# Shaping a minibinder against a DUF982 protein

The target is a DUF982 domain-containing protein from Neorhizobium.

Target sequence: MFDILGTTTFKPVTIKLRGQARYDVVRDAHEALKLLALEWPIESSPAASEATRLCLRLLNDDAEPNDVRQAFVVAAKEAFAQVEA

Starting binder sequence: MKTLDDIIEDVVDPEEAFEALKNFRRKVIKYVKKNVGDDDDDELFDELRDYINDIFDEVIDLLLEKKYKEAQEEVDDGIEIIEEALA

Predicted structure:
Amino acid sequence: MFDILGTTTFKPVTIKLRGQARYDVVRDAHEALKLLALEWPIESSPAASEATRLCLRLLNDDAEPNDVRQAFVVAAKEAFAQVEA
Amino acid sequence: MKTLDDIIEDVVDPEEAFEALKNFRRKVIKYVKKNVGDDDDDELFDELRDYINDIFDEVIDLLLEKKYKEAQEEVDDGIEIIEEALA
């Protein structure tokens, strides 16, 4: 049922995590969900909550990848200093 | 700290489940922070925070696969270990 091949990926978003020279390149909704849940530096972010919701919808084939990507980029720019979209 | 059973048991919608999981993880983080003490053992807090994230990384995948029983067991086992580390 959760077939994520080809329908959950989007144009990569590169985020520089705080600290050393660590980068995450986010290529799909599953990777985005993990960051939103586990590595998000802001509590109570409506943008992050919306990105989470859309990522879950994309994993269930109920959203457009580009819309989900954009929501994630908006949330990421709020949370991290360097976002390459 | 035995609230995840209520979270999984009460949830019928993936979006609500995921938000509840995120809120529960934050509660666990705050519980650990309070019990470790800010001044004396930041390294223990960092270790436990990393361990909590390892648990929830697995739990997220289990929930996405609808393996709710396994997800609950992973959380229960993880919480037990955290409580022992804080004792």

All structures and binding outcomes here are computational predictions, and none comes from an assay.

## The faces of binder helices 2 and 3

The first mutant, Arg25Pro with Lys66Ala, has far lower predicted affinity than the starting binder, our initial template. Binder Arg25, in helix 2, hydrogen-bonds to the backbone of target Ala37 and Leu38, while loop residue Lys66 makes no lasting contact. The mutant cannot be placed reliably, plausibly because proline distorts the helix.

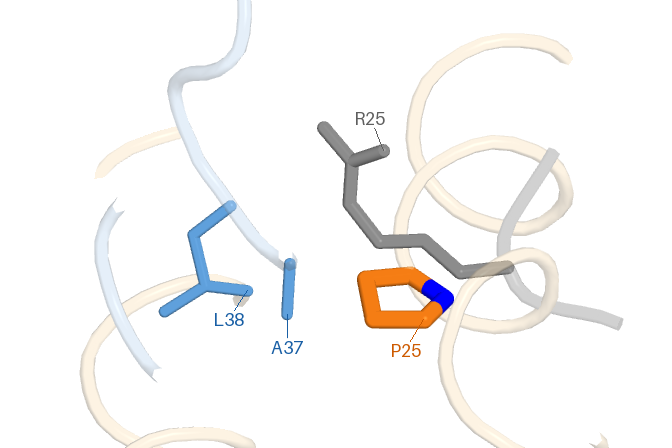
Arg25Pro beside target Ala37 and Leu38, with the old side chain gray, the new one orange and target residues blue. Each close-up shows one of several predicted models, with close polar atoms joined by dashes; only those that persist from model to model count as bonds in the text.

Predicted binding under Lys22Glu and Lys30Leu is severely impaired. In the template, Lys22 rests against target Ala37 and hydrogen-bonds to Thr52, while Lys30 grazes target Glu43. No dependable complex emerges, though a negative charge beside nonpolar Ala37 could be costly.

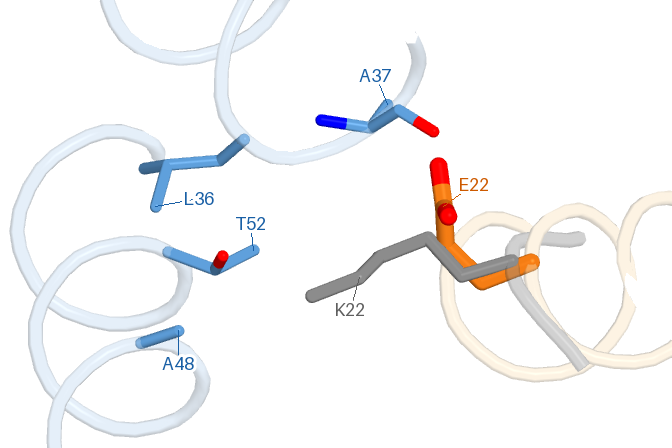
Lys22Glu, laid onto the template's pose, near target Ala37 and Thr52.

In the Lys22Gly and Leu64Asp mutant, modelled recognition of the target is much poorer, and the binding mode is uncertain. Glycine removes the side chain that meets target Ala37 and tends to loosen helices. In helix 3, aspartate puts a charge where leucine lay against target Leu59. Either could be responsible.

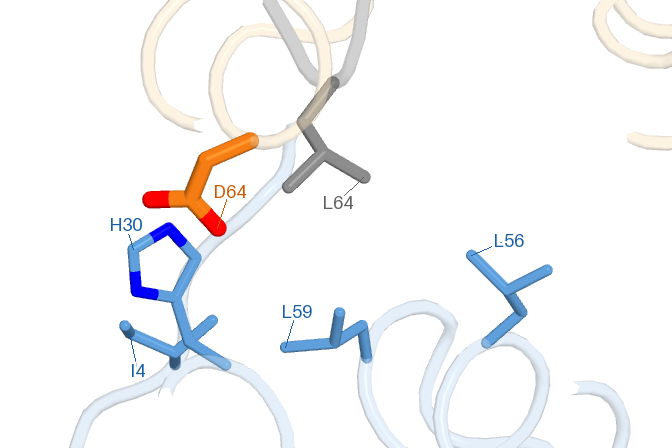
Leu64Asp, laid onto the template's pose, near target Leu56 and Leu59.

Carrying Arg25Trp and Ile60Phe, the binder is predicted to interact far more weakly than the template. Both original residues touch target Leu38, and Ile60 also meets target Lys34. Two large rings may crowd this patch, although no trustworthy structure is available to show it.

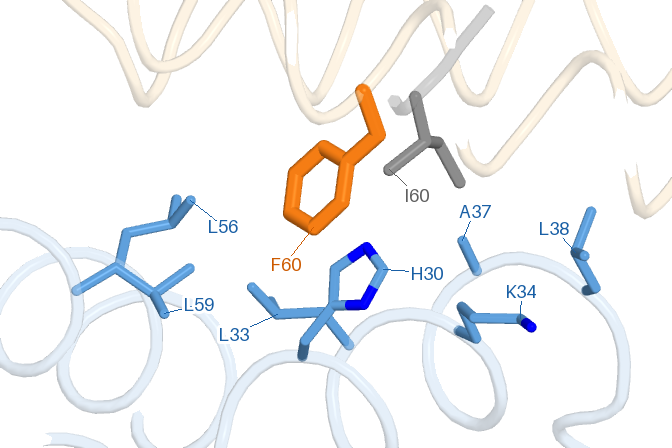
Ile60Phe near target Leu33, Lys34, Ala37 and Leu38.

With Arg26Leu and Leu64Tyr, predicted association deteriorates sharply. Arg26, in helix 2, lies along target Glu43, and Leu64 against target Leu59. The first mutation removes a positive charge and the second adds bulk, but the mutant's uncertain placement leaves the cause open.

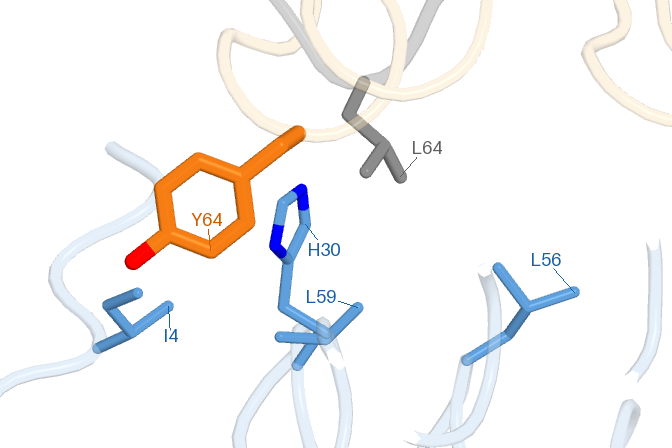
Leu64Tyr, laid onto the template's pose, near target His30 and Leu59.

The Arg26Asn and Asn53Ile mutant has much lower computed affinity and no convincing docked arrangement. Asparagine may be too short to cover target Glu43 as arginine does. Asn53, in helix 3, only brushes target Leu38 and Glu39, so its contacts explain little.

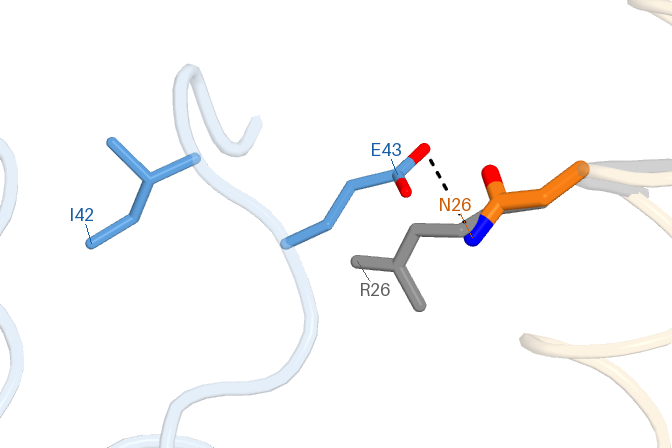
Arg26Asn near target Ile42 and Glu43.

Under Glu15Lys and Ile60Phe, predicted binding is heavily impaired, with no settled orientation. Glu15, in helix 2, forms a salt bridge with target Arg57 and lies against Arg53 and Leu56, so lysine would probably be repelled. Phenylalanine again replaces the compact isoleucine beside target Leu38 and may share the blame.

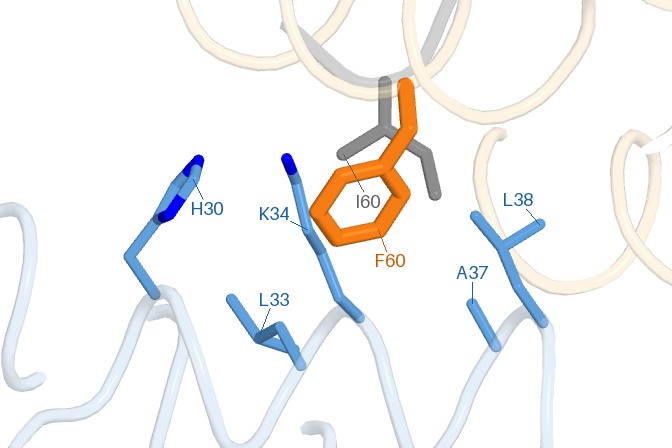
Ile60Phe near target His30, Lys34 and Leu38.

## Around target Glu43, Lys34 and Leu59

In the Arg26Phe and Lys30Arg mutant, predicted recognition is better. Phe26 keeps the contact with target Glu43, while Arg30 forms a salt bridge to it where lysine scarcely reached. Binder Glu19 also gains contact with target Ser49. Arginine's long reach and the ring's broad surface may both help, but their effects are not separated. This mutant becomes the template.

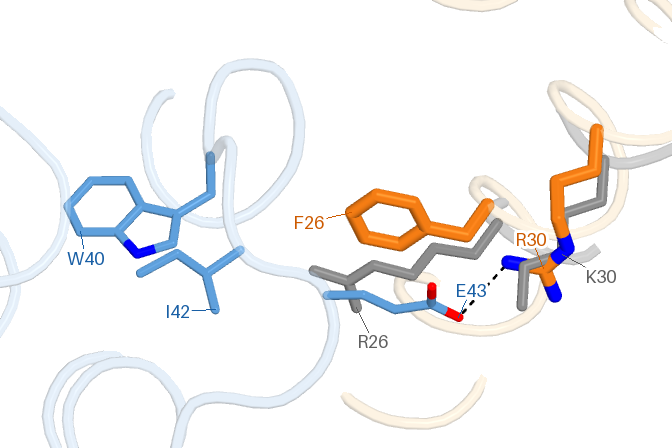
Arg26Phe and Lys30Arg near target Trp40, Ile42 and Glu43.

Carrying Asp57Asn, the binder roughly matches the template in predicted affinity. This helix 3 position trades a salt bridge with target Lys34 for a hydrogen bond and packing against it, and still touches Leu38. Binder Glu19 loses its contact with target Ser49. A neutral polar partner apparently suffices here, but the template keeps Asp57.

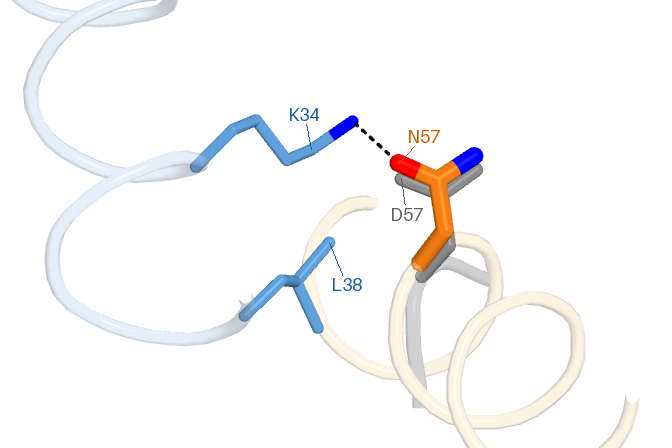
Asp57Asn beside target Lys34 and Leu38.

With Leu64Tyr alone, modelled association deteriorates greatly, and no reliable complex is found. Leu64 now nestles against both Leu33 and Leu59 of the target, a spot that may be too tight for a phenol ring. This mutation could therefore have been enough to undermine its earlier pairing with Arg26Leu.

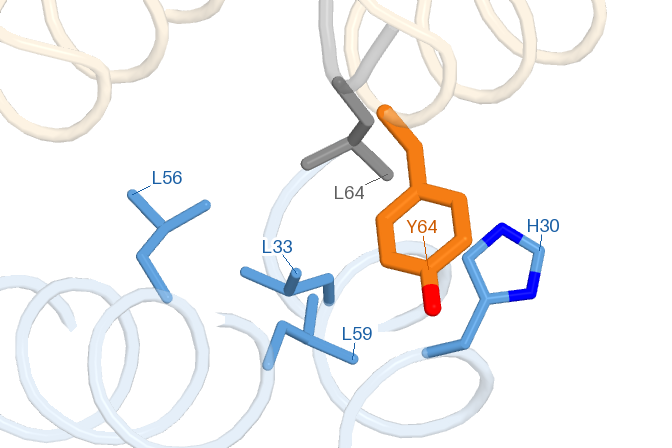
Leu64Tyr near target Leu33, Leu56 and Leu59.

## Along target Leu56 and Ala37

The Pro14Gln mutant has higher predicted affinity. Near the start of helix 2, proline only skims target Leu56, whereas glutamine lies against it and hydrogen-bonds to Asn60. Binder Phe26 also gains contact with target Ile42. Glutamine seems to suit this mixed surface by offering a nonpolar stem and a polar tip, and it joins the template.

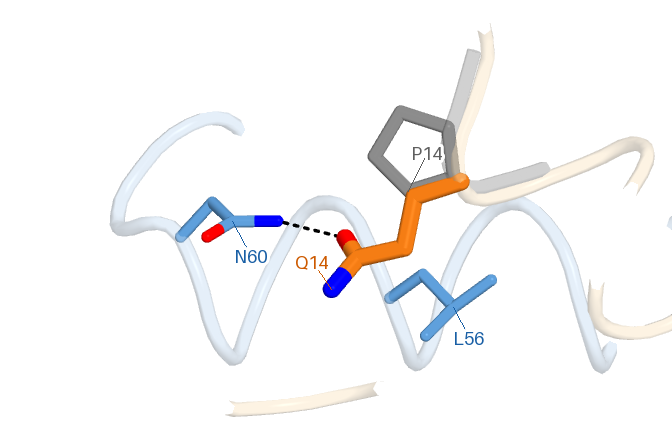
Pro14Gln beside target Leu56 and Asn60.

Computed binding under Phe18Ile and Ile60Asn is badly impaired, leaving the binder's position unresolved. Phe18, in helix 2, covers target Leu33 and Leu56, while Ile60 meets target Lys34, Ala37 and Leu38. Shrinking one and making the other polar probably erodes the hydrophobic center of the interface.

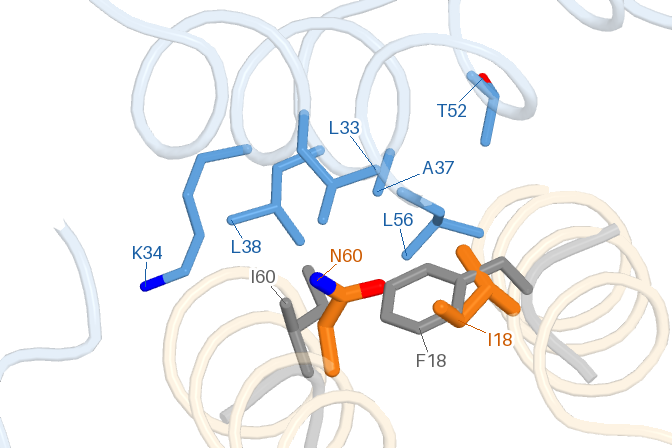
Phe18Ile and Ile60Asn, laid onto the template's pose, near target Leu33, Ala37, Leu38 and Leu56.

In the Lys22Ile and Arg25His mutant, modelled recognition is better. Ile22 still touches target Ala37 and His25 still touches Leu38, but the hydrogen bonds to target Thr52 and the Leu38 backbone disappear. Binder Glu19, which in the template again touches target Ser49 and hydrogen-bonds to it, lets go. These contacts do not explain the gain, though shorter, less charged side chains may suit this nonpolar patch. Both mutations are carried forward.

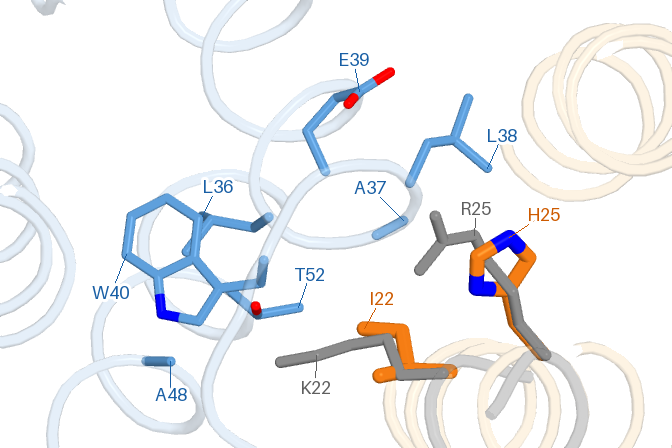
Lys22Ile and Arg25His near target Ala37, Leu38 and Thr52.

Carrying Gln14His and Glu15Ile, the binder is expected to interact far more weakly than the template, and it finds no credible placement. Isoleucine cannot replace the salt bridge from Glu15 to target Arg57. Histidine may also be too rigid to reach both target Leu56 and Asn60 as glutamine does.

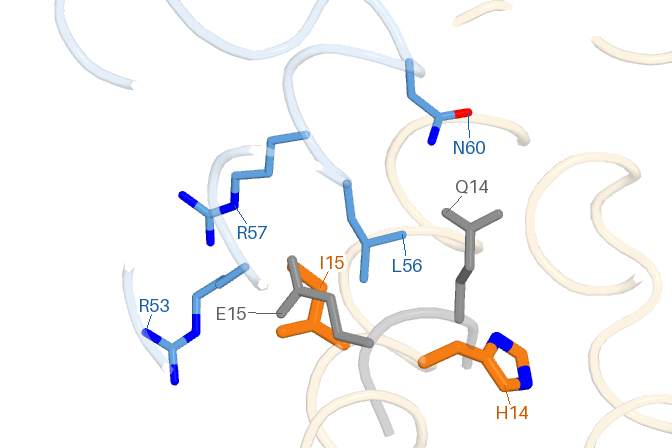
Gln14His and Glu15Ile near target Arg53, Leu56, Arg57 and Asn60.

## Around target Leu38

With His25Leu and Phe26Arg, predicted association deteriorates markedly. Leu25 still touches target Leu38, but Arg26 hydrogen-bonds to the backbone of target Leu36 instead of covering Ile42 and Glu43. The binder shifts: its Phe56 gains target Leu33 and Lys34, and its Glu15 presses against Arg57. Meanwhile, binder Ile60 leaves target Lys34 and Leu38, and binder Asp61 loses its hydrogen bond to His30. The new contacts apparently fail to compensate.

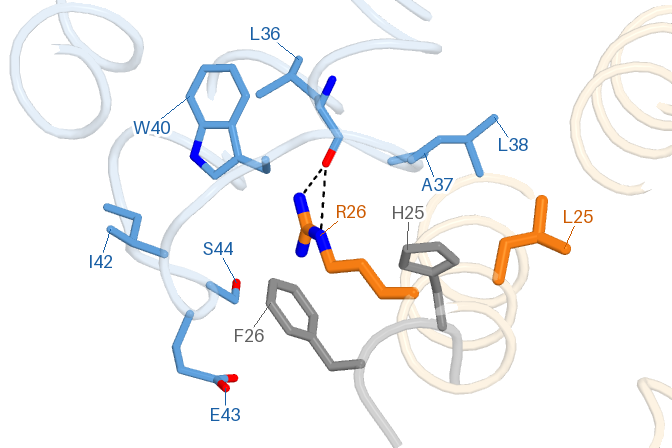
His25Leu and Phe26Arg near target Leu36, Leu38, Ile42 and Glu43.

The Phe56Val and Asp57Arg mutant has far lower predicted affinity. In helix 3, Val56 meets target Leu38 more closely than phenylalanine does, but Arg57 forfeits the salt bridge to target Lys34. Binder Asp61 loses target His30 and Lys34, and binder Leu64 loses Leu33, despite gains along helix 2 with target Ala37, Ser49 and Thr52. Since neutral asparagine is tolerated at position 57, repulsion between arginine and target Lys34 is a likely contributor.

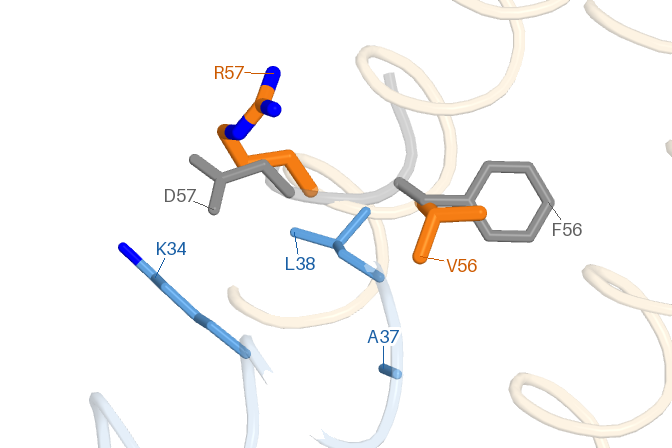
Phe56Val and Asp57Arg near target Lys34, Ala37 and Leu38.

## The interface as a whole

The best design carries Pro14Gln, Lys22Ile, Arg25His, Arg26Phe and Lys30Arg. It is predicted to bind far better than the starting binder, with a confidently modelled interface.

Final binder sequence: MKTLDDIIEDVVDQEEAFEALINFHFKVIRYVKKNVGDDDDDELFDELRDYINDIFDEVIDLLLEKKYKEAQEEVDDGIEIIEEALA

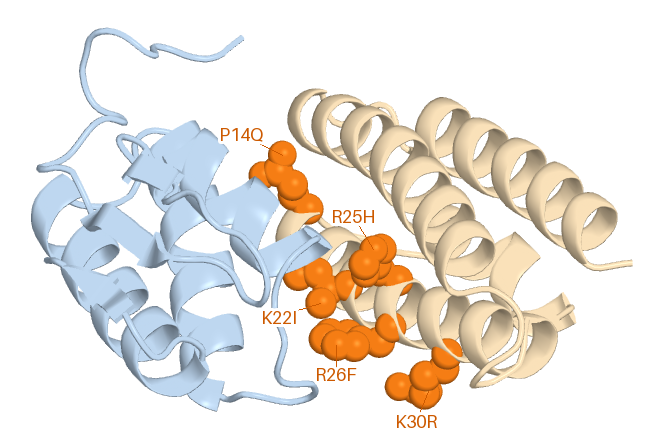
The final complex, with the target pale blue, the binder pale orange and side chains that differ from the start as orange spheres.

The predictions favor a closely fitted hydrophobic center: binder Phe18 against target Leu33 and Leu56, Ile60 against Lys34 and Leu38, and Leu64 against Phe2, Leu33 and Leu59. Beside it, binder Ile22 and His25, favored as a pair, cover target Ala37 and Leu38.

Around that center, they favor complementary partners. Binder Gln14 reaches target Leu56 and Asn60, while acidic Glu15 pairs with Arg57. Aromatic Phe26 and basic Arg30, also favored together, engage the target's Ile42–Glu43 loop. Binder Asp61 holds target His30 and Lys34, and either aspartate or asparagine serves at position 57.

The clearest thing to avoid is tyrosine at binder position 64. Evidence from paired mutations also argues against proline or glycine within helix 2, extra bulk at 60, a smaller residue at 18, polar residues at 60 or 64, and positive charge at 15 or 57.